Q: The target is a glutathione S-transferase-related transmembrane protein from Bacillales.

Target sequence: MGNNLNQSFEITRVFNSPRELVFKAWTELEHFAKWWGPKGSTLEVVKMDAQSGGTLLGFQTSPDGNLVMWRKFEYQEVVDPEKVTYIQSFSDEQGNTIRAPFSTSWPLEILNIITFEDSKGKTVLKLKGYPMNASAEEQESYNGMAPKLQQDLEETFDKLADYLVFLS

Starting minibinder: MPDGDPAEQGLTDLLRAMFYGLEPAPFMDIYAERVRRRGGRPPTPGERERILAAARAHVRAQRPEASRMTPAQLRRRSRAFVRAYRRQ

Here is the predicted structure of the unmutated complex.
């Protein structure tokens, strides 16, 4: 067996909430739409069916309100309360996959794997993301964004932590 | 028409990202790395500032029309600006 690992992004965060609550925050539209995204960014969720074979379709609007980026999640495996897996991509308004509107070399599809482990009543959340079927140039673009992805996810998880306090 | 070399593509993507309100720094870093890989000299801090200033001016001037452009049209417009800028 050869060591043929593709580069991936990984982040771990501990939440002071039961994993059942954290899982609901990731899988129910009324919760997910409230916290997902870095500071100052919001995703308008048009539909969300967080189960195997389901889809999320949503959009983000530029600060001046004139440009829209549509996003799609295609849920692969959803195991309550321990795992959510989805392929994320940019899309048109109808949910057809397209390349990122801002980059020729951004990977077309990125697999995200999120696990929720119970640890003495708290949740250890691990998120792993990697580009699927990426060219060398696409992999380089994804890797070059890693510091920004780290910062964005830290901000996003801070918002989730605050949201979970509100819910409890 | 060809998409141009990887360095040109990097600056084009920087402009496209700025139209969408994304932070330009990661895209500048990608551009610099592509220049280095081709044996060129990456931009100095002063050159980065000049590139960003030119990019901001272009985005501001084009933003009213950008809302009526497809992503492909915006990419072509951005590439044209980058090609003109690089000839200086």
């Amino acid at each position: 067996m050869g060591n043929n690992l593709n580069q991936s992004f990984e982040i771990t965060r501990v939440f002071n909430s039961p994993r059942e609550l954290v899982f609901k925050a990731w899988t129910e539209l009324e919760h997910f739409a409230k916290w997902w995204g870095p500071k100052g960014s919001t995703l308008e969720v048009v539909k969300m069916d967080a189960q195997s074979g389901g889809t999320l379709l949503g959009f983000q609007t530029s600060p001046d309100g004139n440009l829209v980026m549509w996003r799609k999640f295609e849920y692969q495996e959803v195991v309550d309360p321990e795992k959510v897996t989805y392929i994320q991509s940019f899309s048109d308004e109808q949910g057809n996959t397209i390349r990122a509107p801002f980059s020729t070399s951004w990977p077309l599809e990125i697999l995200n794997i999120i696990t929720f482990e119970d640890s003495k009543g708290k949740t250890v959340l691990k998120l792993k993301g990697y580009p699927m079927n990426a060219s060398a140039e696409e992999q380089e673009s994804y890797n070059g964004m890693a510091p920004k992805l780290q910062q964005d996810l830290e901000e996003t998880f801070d918002k989730l932590a605050d949201y979970l306090v509100f819910l409890s | 028409m060809p998409d141009g070399d990887p360095a040109e593509q990097g600056l084009t993507d920087l402009l496209r990202a700025m139209f969408y309100g994304l932070e330009p720094a990661p895209f500048m870093d990608i551009y610099a790395e592509r220049v280095r890989r081709r044996g060129g000299r990456p931009p100095t801090p002063g050159e980065r500032e000049r590139i960003l200033a030119a990019a901001r001016a272009h985005v501001r001037a084009q933003r009213p029309e950008a809302s009526r452009m497809t992503p492909a049209q915006l990419r072509r417009r951005s590439r044209a600006f980058v090609r003109a800028y690089r000839r200086q």

All structures and binding outcomes here are computed predictions, not measurements.

The first candidate carries R16M, I30V and S67R. Binder R16 hydrogen-bonds to the target's P101–T104 loop, I30 grazes target S141, and S67 rests on target N66. How does it compare with the start?

A: It is predicted to bind better and becomes the current lead. M16 gives up the hydrogen bonds but stays against target F102, V30 meets target G144, and R67 remains on N66. Binder R75 reaches target T104, while E23 loses its salt bridge to target K148. Methionine may suit the aromatic F102, though no mutation is isolated.

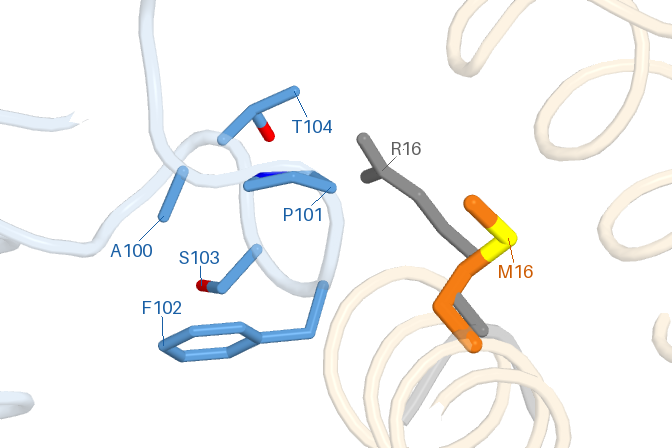
R16M beside target P101–T104, with the old side chain gray, the new one orange and target residues blue. Each close-up shows one of several predicted models, with close polar atoms joined by dashes; a bond that most other predictions lack is treated as absent in the text.

Q: Binder F19 skims target S62 and L67, Y20 lies across target L67, M69 and P101, and R37 pairs with target E140. Do F19W, Y20M and R37Q compromise binding?

A: Yes, severely in the prediction, which finds no reliable bound arrangement. Losing both the tyrosine ring and a salt bridge is a plausible cause.

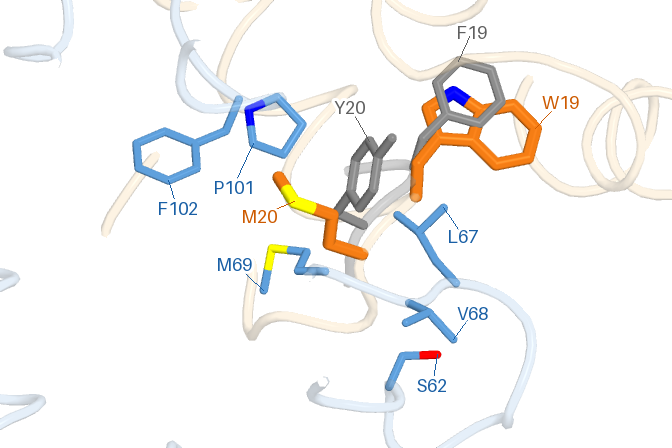
Y20M and F19W near target S62, L67, M69 and P101.

Q: What happens with D3V, P6Y and F19L? Binder D3 and P6 occupy a loop with no lasting target contact, and F19 sits at the interface's edge.

A: Predicted binding improves, so all three join the current lead. Y6 only brushes target E137, and L19 target L67. Elsewhere, binder Q9 hydrogen-bonds to E137, Y20's backbone bonds to target S62, and F27 meets target K148, while R67 leaves target N66. The benefit may be indirect.

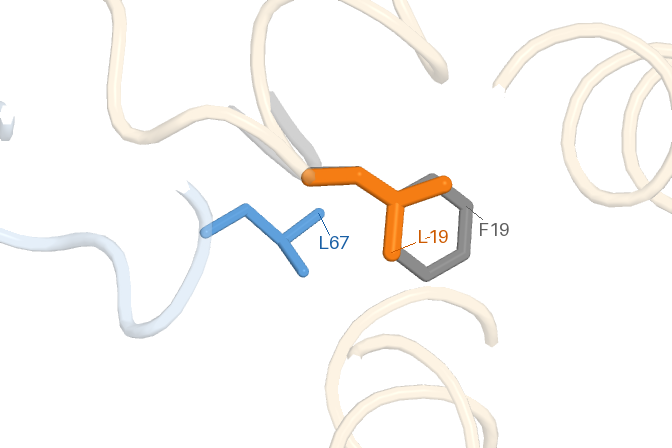
F19L beside target L67.

Q: Binder L22 rests on target F102, R63 bonds to target D64's backbone, and P71 touches target P101. Do L22Y, R63K and P71Y improve affinity?

A: No, predicted affinity drops sharply. Y22 contacts target M69 and F102, K63 forms a salt bridge with D64, and Y71 meets P101, but the hydrogen bonds to target E137 and S62 disappear. The bulkier rings may shift the binder's seating.

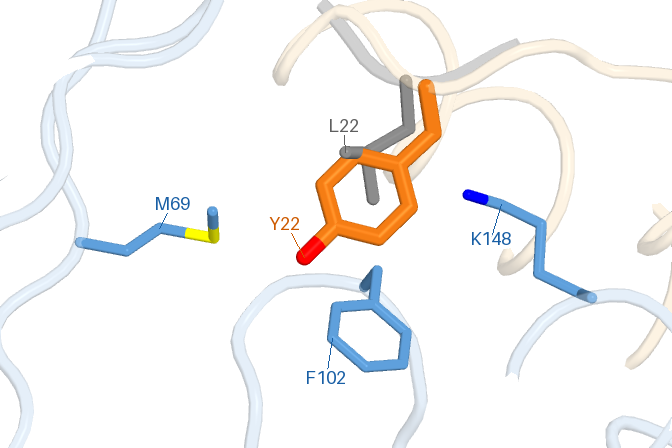
L22Y with target M69, F102 and K148.

Q: Would one anticipate weaker binding from A7T, at a binder loop position without steady target contact?

A: No, better binding is expected, and A7T enters the current lead. T7 makes no steady contact either. Binder Q9 shifts from target E137 to T104, D13 trades a hydrogen bond to target S103 for one to T104's backbone and meets F102, and F27 leaves target K148. A better fit along that target loop might account for the gain.

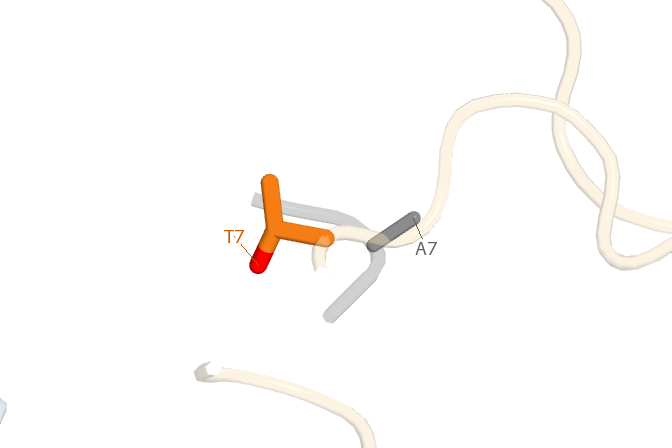
A7T, with no target residue close enough to draw.

Q: Binder M16 covers target P101 and F102, A17 grazes F102, and R75 bonds to P101's backbone. Would M16A, A17L and R75L be an upgrade?

A: No, a large predicted downgrade, with no dependable placement on the target. Alanine probably leaves the nonpolar patch less covered, and leucine cannot supply arginine's hydrogen bond.

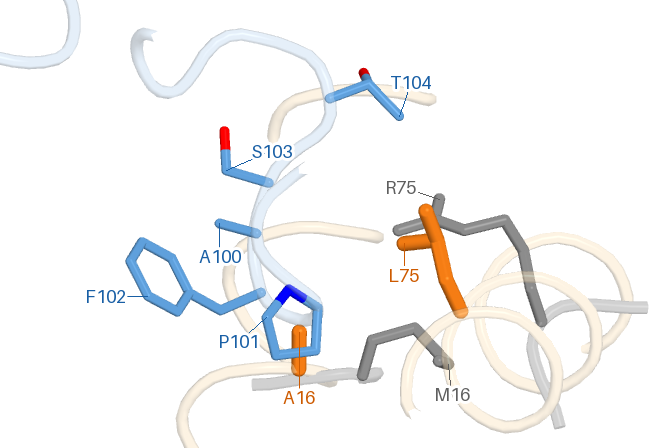
R75L and M16A beside target A100–T104.

Q: How does M28Q compare with the current lead? Binder M28, in helix 2, has no persistent target contact.

A: It falls far short in the prediction, and no convincing complex emerges. The contacts do not explain why.

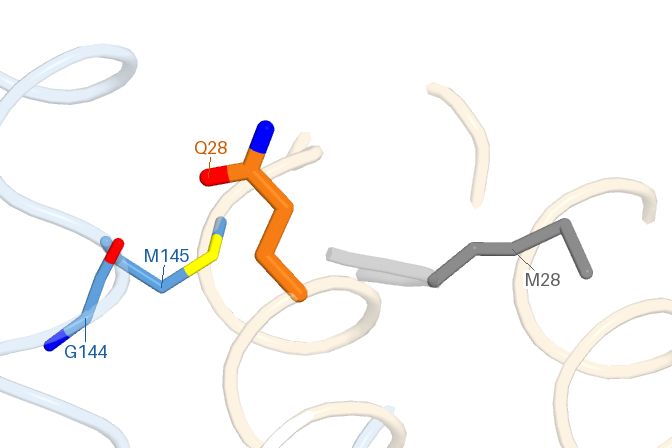
M28Q laid onto the earlier design's pose, near target G144 and M145.

Q: Binder Q9 bonds to target T104, L22 touches target F102, and R34 engages target E137, E140 and S141. Do Q9I, L22N and R34K compromise binding?

A: Yes, modelled binding is much weaker. I9 loses contact, N22 turns to target K148, and K34 keeps only the S141 hydrogen bond. Binder D13 also lets go of T104. Lysine preserves the charge but may lack the reach and geometry to bridge both glutamates.

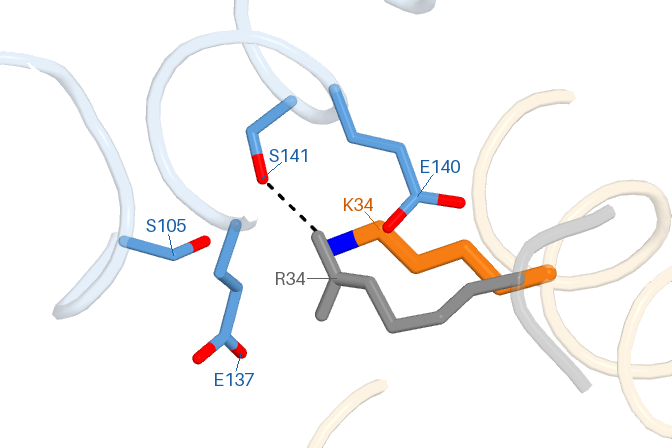
R34K with target S105, E137, E140 and S141.

Q: What happens with G10A, M28Q and H58F? These sit in binder helices 1, 2 and 3, none in regular contact with the target.

A: Predicted binding is roughly unchanged, and the current lead stays. The new residues form no lasting target contacts. Since M28Q alone fares so poorly, its companions may compensate, or that prediction may be fragile.

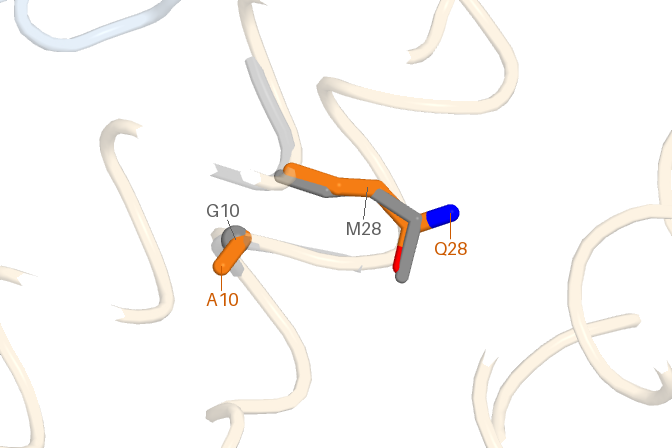
G10A and M28Q, with no target residue near enough to show.

Q: Binder M16, Y20 and L22 together cover target L67, M69, P101 and F102. Do M16V, Y20F and L22T improve affinity?

A: No, computed affinity falls steeply, leaving the binding mode uncertain. The shorter valine and threonine may cover this patch poorly. Any effect of losing the tyrosine hydroxyl cannot be separated from theirs.

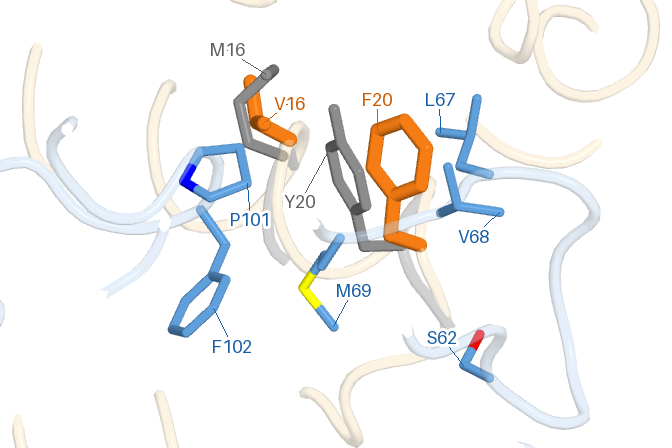
Y20F and M16V laid onto the earlier design's pose, near target L67, M69, P101 and F102.

Q: Would one expect weaker binding from Q9Y, M16V and R63T? Binder Q9 holds target T104, M16 lies on target P101 and F102, and R63 bonds to target D64.

A: Yes, much weaker binding is expected. Y9 has no stable contact, V16 retains only F102, and T63 merely skims target D64 and N66. Binder D13 again loses T104, suggesting a loosened grip on that loop.

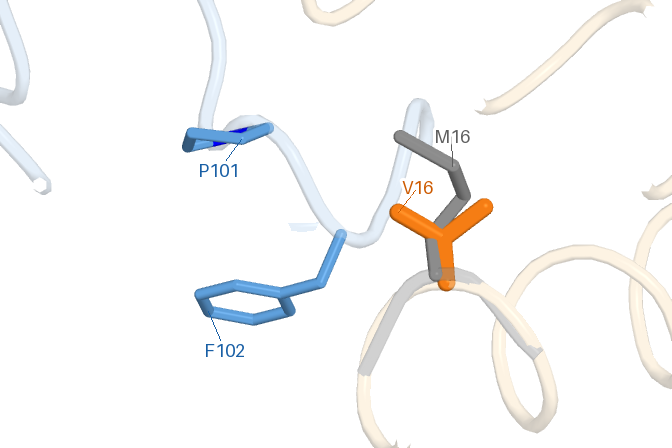
M16V beside target P101 and F102.

Q: Suppose we take A17I, L19Q and Y20T. Binder A17 brushes target F102, L19 brushes target L67, and Y20 spans target L67, M69 and P101. Is that an upgrade?

A: No, a major predicted downgrade, without a trustworthy bound structure. Threonine is probably too small to replace the ring, though the other mutations may contribute.

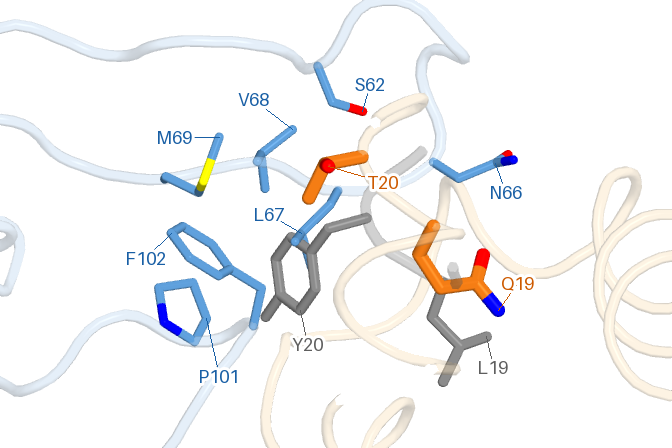
Y20T and L19Q near target S62, L67, M69 and P101.

Q: How does a candidate with Y20V, P71D and R75T compare? Binder Y20 covers that same patch, while P71 grazes target P101 and R75 bonds to its backbone.

A: Its predicted binding is far below the current lead's, and its placement is unresolved. Removing the ring and the long hydrogen-bond donor together could undermine the contacts around P101.

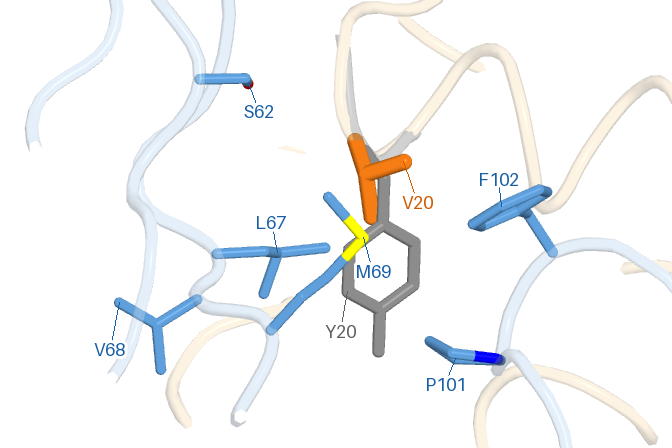
Y20V laid onto the earlier design's pose, near target L67, M69 and P101.

Q: Binder D13 grips target F102–T104, F27 lies against target F102 and M145, and R34 bridges target E137 and E140. Do D13E, F27Y and R34N compromise binding?

A: Yes, predicted binding weakens. E13 bonds to target S103 instead of T104, Y27 keeps M145 but exchanges F102 for target K148, and N34 only grazes target G144. Binder Q9 also loses T104. The missing salt bridges and loop contacts probably both matter.

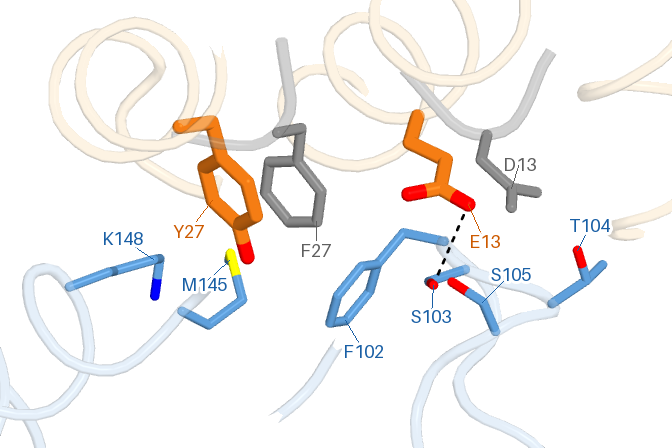
D13E and F27Y with target F102–S105, M145 and K148.

Q: What happens with R38G, R63L and P71D? Binder R38 lightly touches target E137 and E140, R63 bonds to target D64, and P71 skims target P101.

A: Modelled binding gets weaker. G38 loses contact, L63 moves to target N66 with a backbone hydrogen bond, and D71 still skims P101. Binder L74 leaves target L67. Removing two arginines near acidic residues may reduce attraction, and glycine may loosen helix 2.

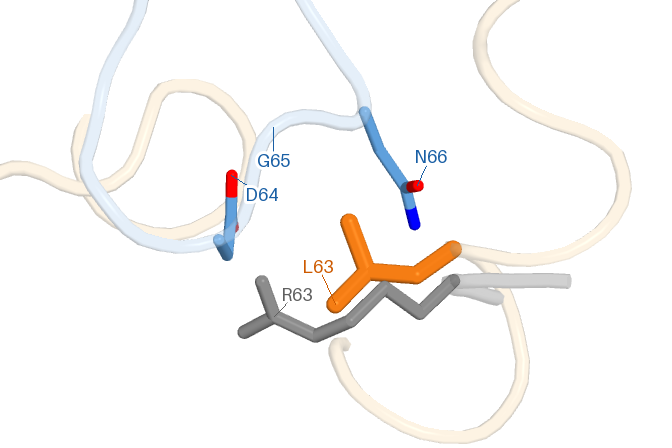
R63L beside target D64, G65 and N66.

Q: Binder loop residue E23 sits near target D64, another negative charge. Does E23P improve affinity?

A: No, predicted affinity is about steady, so the current lead stays. P23 removes the like-charge pairing and rests on target K148. That repulsion may be minor, or proline's rigidity may offset the relief.

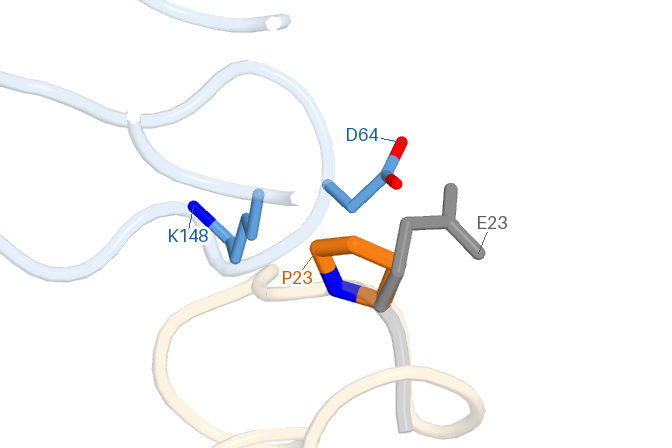
E23P with target D64 and K148.

Q: Which design is best overall?

A: The one carrying D3V, P6Y, A7T, R16M, F19L, I30V and S67R. It is predicted to bind far better than the start, with a confidently modelled interface.

Final sequence: MPVGDYTEQGLTDLLMAMLYGLEPAPFMDVYAERVRRRGGRPPTPGERERILAAARAHVRAQRPEARRMTPAQLRRRSRAFVRAYRRQ

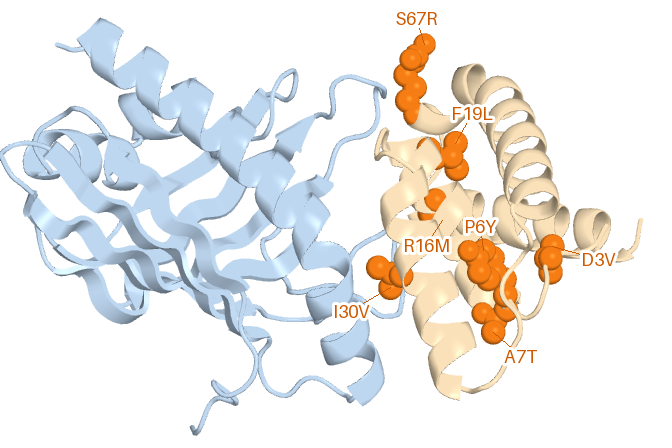
The final complex, with the target pale blue, the binder pale orange and side chains that differ from the start as orange spheres.

Q: What does this target want from a binder?

A: The predictions favor a largely nonpolar center. Binder Y20 lays a ring across target L67, M69 and P101, binder M16, L22 and F27 surround target F102, and binder P26, F27 and V30 meet target M145.

Around that center they favor polar partners: binder Q9 and D13 for target T104, arginines at 63 and 75 for the backbones of target D64 and P101, and arginines at 34 and 37 for the target's acidic E137 and E140 patch.

Candidates that replace binder Y20, shorten M16, make L22 more polar or remove those arginines all fare worse in prediction, although each carries several mutations, so individual blame is uncertain. Positions without steady contact also deserve care, since A7T alone improves predicted binding and M28Q alone greatly weakens it.